Nanobody swaps against a fungal peptidylprolyl isomerase

A tryptophan on a helix, in the company of tyrosines and phenylalanines, marks this site on the target, a fungal peptidylprolyl isomerase. Every structure and outcome here is computed rather than measured, with each effect drawn from comparing predicted interfaces.

The target sequence is MASPDAQHNEHNGHVQLPSHTGVQRTTLRVGDKETRPTKGDRVVIHYIGRDERGKEFDNTYKRNMPFETEIGTGKVIRGWDEGIIRMTVGEKALLTISPELAYGSEGYPPMIYPNSTLTFEIELIEIKRKETTTQASSTRR

The starting nanobody is QLQLVESGGGLVQAGGSMRLSCAASRNIINYLMGWHRQAPGKQRELVAKIFDDGTIYADSVKGRFTISRDNTKNTVYLQMNSLKVEDTAVYYCAAIRAGRYEPYWGQGTQVTVSS

In silico complex, binder last:
């Protein structure tokens, strides 16, 4: 498990004076430690998003509706693409995401103000592989 | 996926009023909701957006338009007063939640302001 490439991605999150890659992951509940998303997979997650003051701006548990998205391909903010792809199925983690990997100096007001560091508590429920769709498995549909 | 359906458009005289509605297919409480418009030959532009109690309006509509929401009906409204011919456009409802890069869009409703 000494893959330098995977370790160096985590090293890029290093705080700079700390140094920092802009995404820090703190594991709150360990997953299966082996099943990770690959670029282009779809992930099914629950999450709670909060701004720097702790104000909750989104919470999928309150909707009782997990969120599903393609990962690693720019469909979501960079902090999710970089952070969630390192999680394993069943893991719950706190992602702390600097503005440059979230909504930047523009923000998305009035929901997300400029230069906001965001925290997301994310639970990775399921991975749907690119080739797990009925279409991918049949190819003759 | 979240579906959005606009209604309430039509023909109105300059100086008149009109209210647009946007019905969502599911709970919108944590979505940033908005109205955009596109006049013939122009790019789509923001009109108004709302999240919790916060609202933002385009300068061209401030004081004349009001965005509001009724979360119990999963509906967002745009009250348009003192309408001008330049308000003529197709009006689109938009919704976005944190994490996504692109909004969900409705199909639009035509508003035509005659002099």
């Amino acid at each position: 498990m000494a893959s330098p490439d995977a370790q160096h991605n985590e090293h890029n999150g290093h705080v700079q004076l700390p140094s920092h890659t802009g995404v820090q992951r703190t594991t709150l509940r360990v997953g299966d430690k082996e099943t990770r998303p690959t670029k282009g997979d779809r992930v099914v997650i629950h999450y709670i998003g909060r701004d720097e003051r702790g104000k909750e701006f989104d919470n999928t548990y309150k909707r009782n509706m997990p969120f599903e998205t393609e990962i690693g391909t720019g469909k979501v903010i960079r902090g999710w693409d970089e952070g969630i792809i390192r999680m394993t199925v069943g893991e719950k983690a706190l992602l702390t995401i600097s503005p440059e990997l979230a909504y930047g100096s523009e923000g998305y007001p009035p929901m997300i103000y400029p230069n906001s560091t965001l925290t997301f508590e994310i639970e990775l429920i399921e991975i749907k592989r690119k080739e797990t769709t009925t279409q991918a498995s049949s190819t003759r549909r | 996926q979240l579906q959005l359906v606009e209604s309430g458009g039509g023909l109105v005289q300059a100086g008149g009023s009109m209210r647009l509605s946007c019905a969502a297919s599911r709970n919108i409480i944590n979505y940033l909701m908005g109205w955009h418009r596109q006049a013939p030959g122009k790019q789509r532009e923001l009109v108004a957006k709302i999240f919790d109690d916060g609202t933002i309006y385009a300068d061209s509509v401030k004081g004349r338009f009001t965005i509001s929401r009724d979360n119990t009906k999963n509906t967002v409204y745009l009250q348009m007063n003192s309408l001008k011919v330049e308000d003529t456009a197709v009006y689109y409802c938009a919704a976005i939640r944190a994490g996504r890069y692109e909004p969900y869009w409705g199909q639009g409703t035509q508003v035509t302001v005659s002099s």

Numbering runs sequentially along each chain and follows no antibody scheme. The binder meets the target through its loops CDR1, CDR2 and CDR3. Each candidate makes its swaps in the running best, which at first is the starting nanobody.

Can the candidate with Asn30Gly and Phe51Tyr out-bind the running best? No, it is predicted to tie. In CDR1, glycine gives up most of the asparagine's contact with target Asp58. In CDR2, tyrosine trades packing against target Phe57 for a hydrogen bond to its backbone, keeps target Met111 and adds target Pro110. Neither swap is kept.

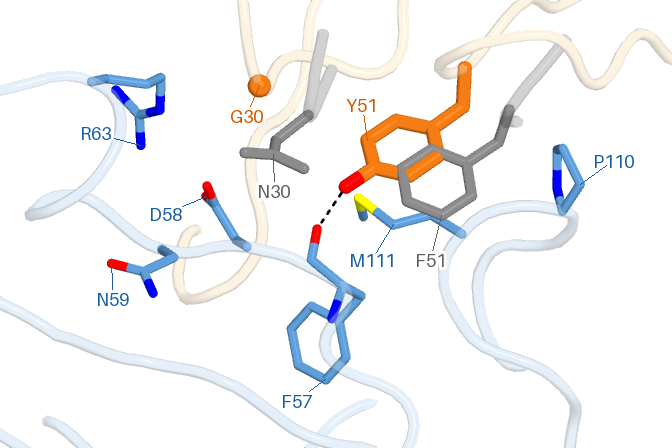
Phe51Tyr and Asn30Gly near target Phe57, Asp58, Pro110 and Met111, with old side chains gray, new ones orange and target residues blue. These views use one predicted model apiece and draw its polar contacts as dashes; the text goes by what most predictions agree on, which may be fewer bonds.

Do Asn27Ser and Ile96Val sacrifice binding strength? No, predicted strength is preserved. Position 27 in CDR1 loses its backbone hydrogen bond to target Arg63, while the smaller valine in CDR3 still rests against target Tyr108. That bond appears dispensable, and the running best stays.

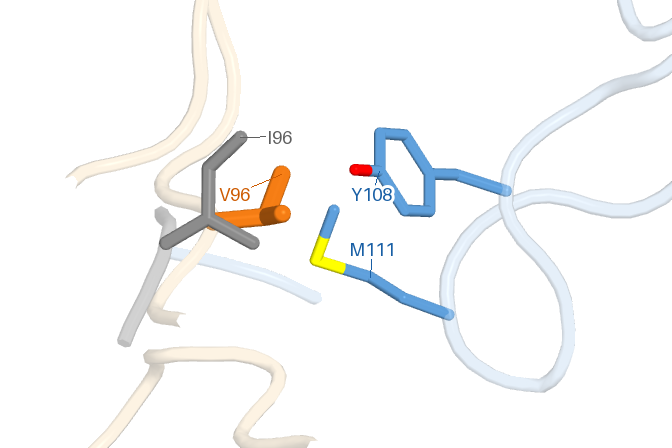
Ile96Val beside target Tyr108 and Met111.

Would the Leu32Val candidate bind better or worse than the running best? Worse, by prediction. Leucine in CDR1 lies against target Tyr108 and Met111, and the shorter valine may fail to reach this hydrophobic patch. The candidate cannot be placed reliably on the target, so that remains an inference.

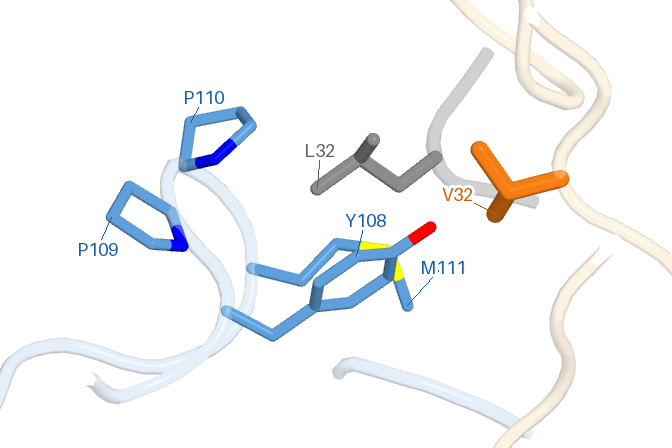
Leu32Val beside target Tyr108, Pro109, Pro110 and Met111.

Would Tyr31Asn with Gly99Asp be a gain or a loss for binding? A predicted loss. Tyr31 in CDR1 only grazes target Arg63, whereas the backbone of Gly99 in CDR3 hydrogen-bonds to target Tyr103 and the backbone of target Ile77. A charged aspartate may be costly in these aromatic surroundings, but the new arrangement is uncertain and either swap could be responsible.

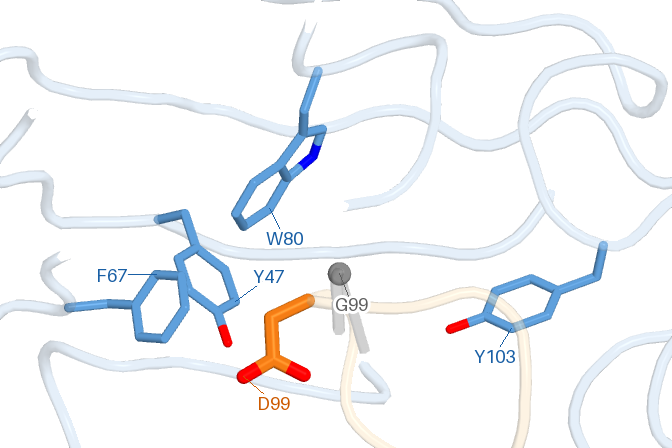
Gly99Asp among target Tyr47, Phe67, Trp80 and Tyr103.

How do Leu32Ala and Ala98Tyr change binding? They are expected to erode it. The first removes most of the side chain that meets target Tyr108 and Met111. The second puts a large ring where a small CDR3 alanine nestles against target Phe57 and Phe120. Lost packing and crowding are both plausible, though no trustworthy complex emerges to distinguish them.

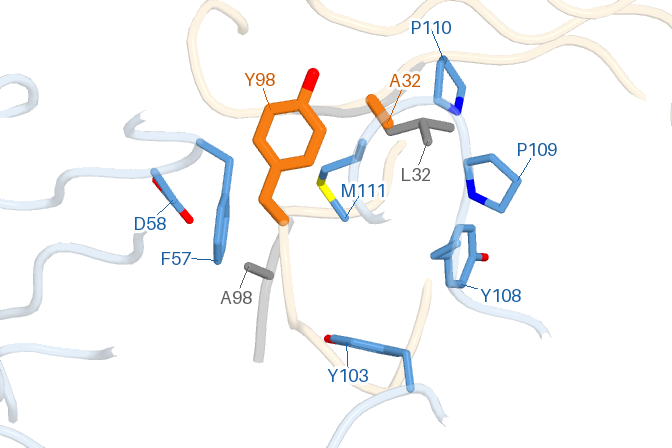
Ala98Tyr and Leu32Ala laid onto the earlier design's pose, near target Phe57, Tyr103, Tyr108 and Met111.

Is the Ala98His version a better binder than the running best? No, it is predicted to be poorer, and its position on the target is unresolved. Alanine fits against target Phe57 and Phe120 while its backbone bonds to target Tyr47. Histidine is probably too bulky for that space.

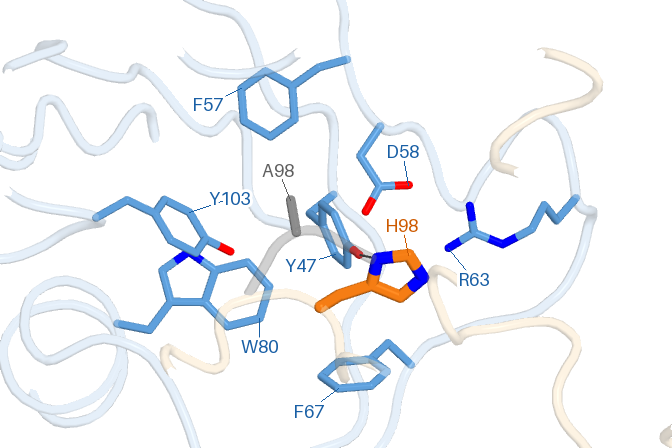
Ala98His among target Tyr47, Phe57, Trp80 and Tyr103.

Can the Ala98Ile candidate out-bind the running best? No, its computed binding falls short, again without a dependable pose. Isoleucine is hydrophobic, like the target phenylalanines that alanine touches, so size or shape looks a likelier problem than polarity. The starting nanobody remains the running best.

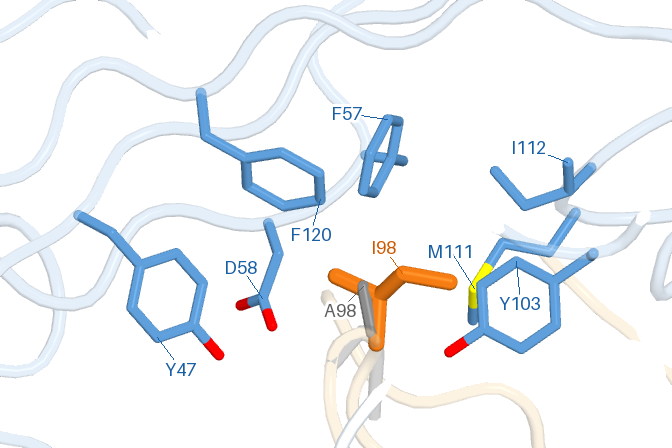
Ala98Ile among target Tyr47, Phe57, Met111 and Phe120.

Do Ile96Leu and Tyr101Arg sacrifice binding strength? No, predicted strength improves greatly. Leucine, branching farther from the backbone, keeps target Tyr108 and also reaches target Met111. Further along CDR3, arginine retains the tyrosine's backbone pairing with target Lys75, lies along target Gly74 and Val76, and hydrogen-bonds to the latter's backbone. Either swap or both may supply the gain, and both enter the new running best.

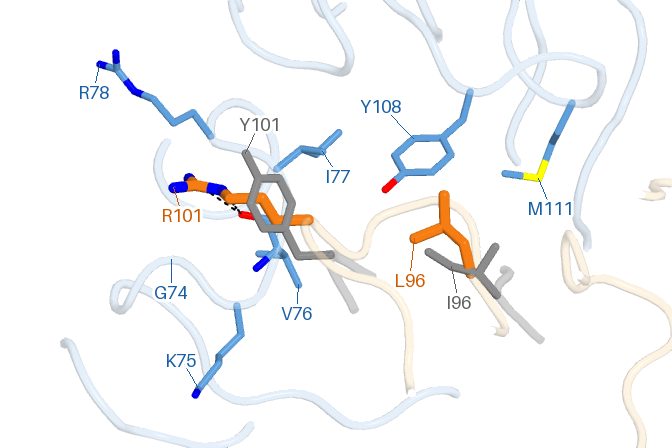
Tyr101Arg and Ile96Leu with target Gly74, Lys75, Val76, Tyr108 and Met111.

Would the Leu32Tyr candidate bind better or worse? Far worse, as modelled. The ring still meets target Tyr108 and Met111, but binder Leu96 loses its contact with that methionine, and binder Asn30 loses its hydrogen bond and packing with target Asp58. The extra bulk seems to displace neighbors. Taken with valine's result, this suggests leucine is about the size the patch accepts.

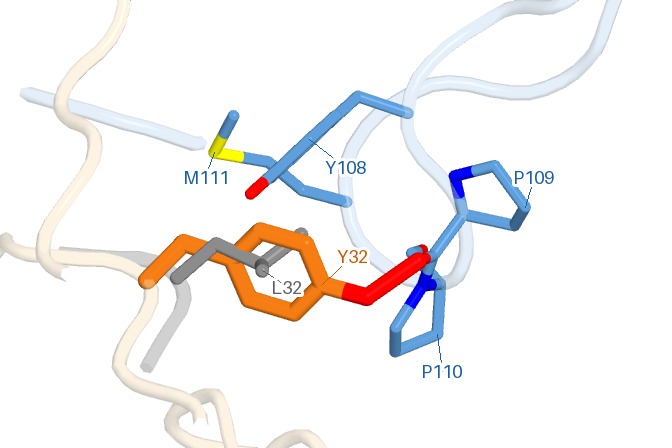
Leu32Tyr beside target Tyr108, Pro109, Pro110 and Met111.

Would Leu96Trp with Gly99Leu be a gain or a loss? A large loss in predicted binding. Tryptophan holds target Tyr108 but lets go of target Met111. The new leucine contacts target Tyr47, Phe67, Trp80 and Phe120, yet forfeits the backbone bond to target Ile77. Binder Ile29, Asn30 and Ala98 also lose interactions. Added hydrophobic contact apparently cannot repay the disruption, though the blame cannot be divided.

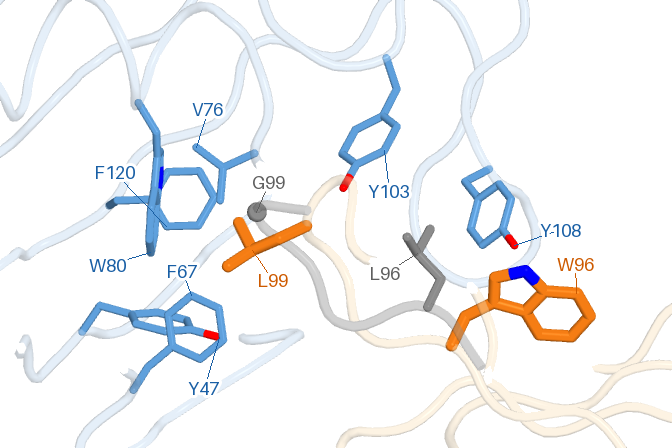
Gly99Leu and Leu96Trp with target Tyr47, Phe67, Trp80, Tyr108 and Phe120.

What do Lys49Glu and Gly99Trp do to binding? They are predicted to erode it severely. In CDR2, glutamate touches target Tyr108 but cannot donate lysine's hydrogen bond to the backbone of target Pro109. Tryptophan keeps the backbone bond to target Ile77, bonds to target Tyr47 and nestles among target Phe67, Val76 and Trp80. Meanwhile binder Arg97 and Arg101 lose their bonds to target Tyr47 and Val76, respectively. The ring may unsettle CDR3, although the charge reversal could also contribute.

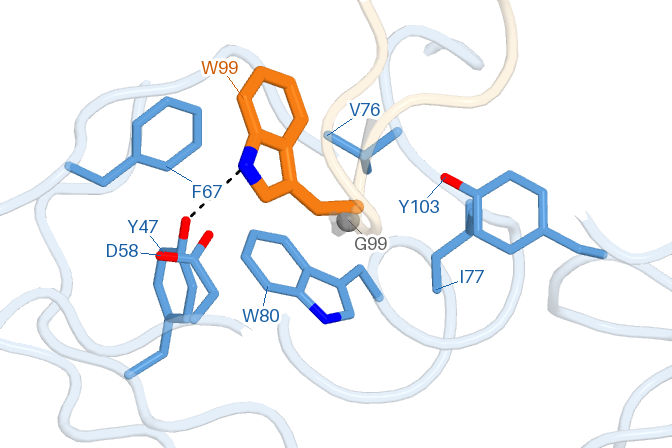
Gly99Trp among target Tyr47, Phe67, Val76, Ile77 and Trp80.

Is a candidate with Phe51Tyr alone a better binder than the running best? No, it is a poorer one in the prediction. Both rings touch target Phe57, Pro110 and Met111, and tyrosine adds a hydrogen bond to the backbone of target Phe57, so the contacts do not explain the drop. The earlier tie involved a second swap and a different running best.

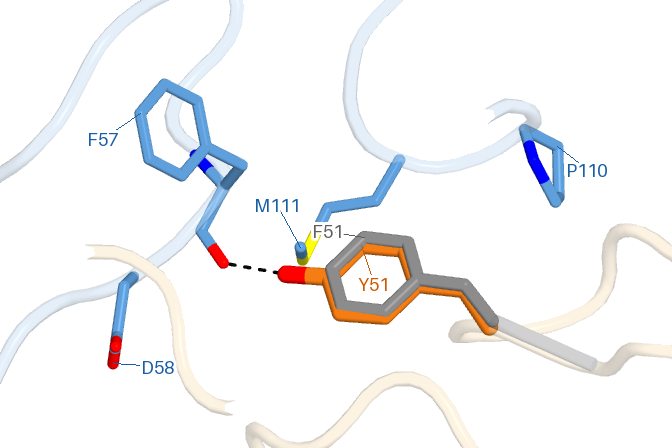
Phe51Tyr beside target Phe57, Asp58, Pro110 and Met111.

Can the candidate with Gly54Ile and Arg101Tyr out-bind the running best? No, the prediction is a tie. Isoleucine in CDR2 makes fuller contact with target Pro110. Tyrosine keeps the backbone pairing with target Lys75 and touches target Val76, but loses the bond to that valine and the contact with target Gly74. Binder Ile29 also leaves target Arg63. Either arginine matters little or the new isoleucine compensates, and neither swap is kept.

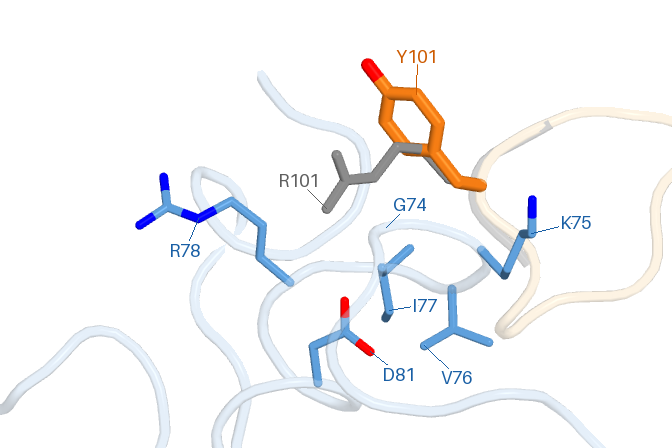
Arg101Tyr beside target Gly74, Lys75, Val76 and Ile77.

Does Arg100Met sacrifice binding strength? No, computed strength improves. Either residue at this CDR3 position bonds through its backbone to target Tyr103, so the contacts offer no explanation. Shedding a positive charge may help at a site bearing lysines and arginines. This candidate becomes the running best.

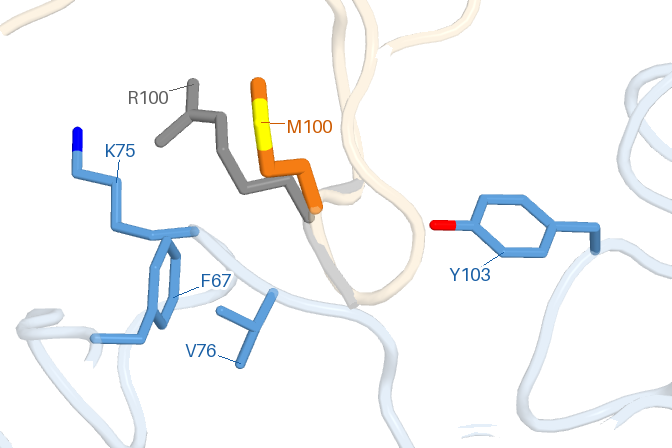
Arg100Met near target Phe67, Lys75, Val76 and Tyr103.

Would the Gly99Arg candidate bind better or worse? It is expected to bind far worse. Arginine bonds to target Tyr47 and touches target Phe67, but brings its charge close to target Arg63. The backbone pairing with target Ile77 disappears, as do the bonds from binder Arg97 to target Tyr47 and from binder Arg101 to target Lys75 and Val76. Repulsion and a displaced loop probably outweigh new bonds made by binder Asn30 and Ala98.

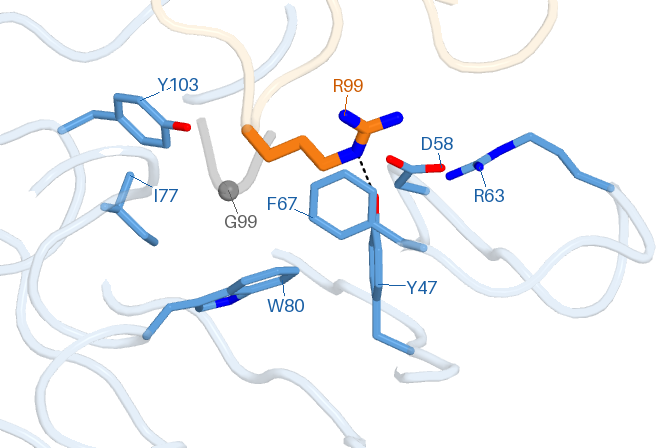
Gly99Arg among target Tyr47, Arg63, Phe67 and Ile77.

Would Arg97Gly with Arg101Val be a gain or a loss? A loss in modelled binding. Glycine removes CDR3's salt bridge to target Asp58 and its hydrogen bond to target Tyr47. Valine touches target Lys75, Val76 and Ile77 without arginine's hydrogen bonds. Binder Ile29 and Tyr31 pick up target Arg63, and binder Ala98 exchanges target Met111 for target Tyr47. The missing polar interactions are the likely cost, though neither swap is tested alone.

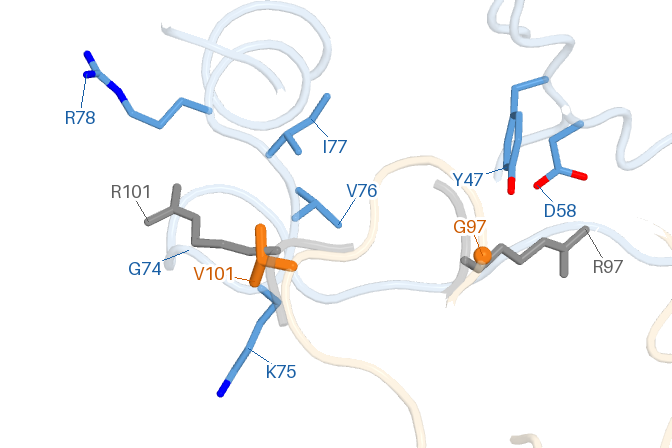
Arg101Val and Arg97Gly with target Tyr47, Asp58, Lys75, Val76 and Ile77.

The best candidate overall carries Ile96Leu, Arg100Met and Tyr101Arg. It has a confidently modelled interface and is predicted to bind far better than the start.

Its sequence is QLQLVESGGGLVQAGGSMRLSCAASRNIINYLMGWHRQAPGKQRELVAKIFDDGTIYADSVKGRFTISRDNTKNTVYLQMNSLKVEDTAVYYCAALRAGMREPYWGQGTQVTVSS

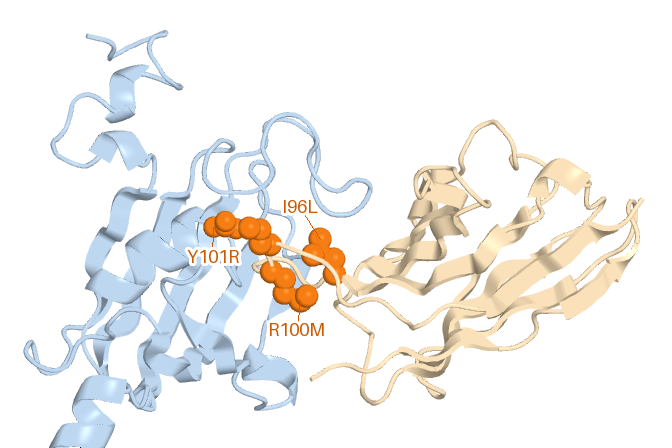
The whole final complex, with the target pale blue, the binder pale orange and the side chains that differ from the start as orange spheres.

Against this target, the predictions favor a CDR3 that lays its backbone close to the site, with binder positions 99 to 101 bonding to target Lys75, Ile77 and Tyr103. They favor keeping binder Ala98 and Gly99 small, since every candidate that enlarges either fares worse. Around them, they prefer an arginine at 97 to engage target Asp58 and Tyr47, methionine over arginine at 100, and arginine at 101, although tyrosine there ties when accompanied by Ile54.

The target's hydrophobic stretch from Tyr108 to Met111 is best matched by binder Leu32, Phe51 and Leu96, with binder Lys49 and Ile56 meeting its prolines. Binder Asp52 also pairs with target Lys55, though its contribution is untested. The predictions argue against shrinking or enlarging Leu32 in the binder, adding a hydroxyl to its Phe51, or filling the aromatic pocket near target Trp80 at the expense of CDR3's hydrogen bonds.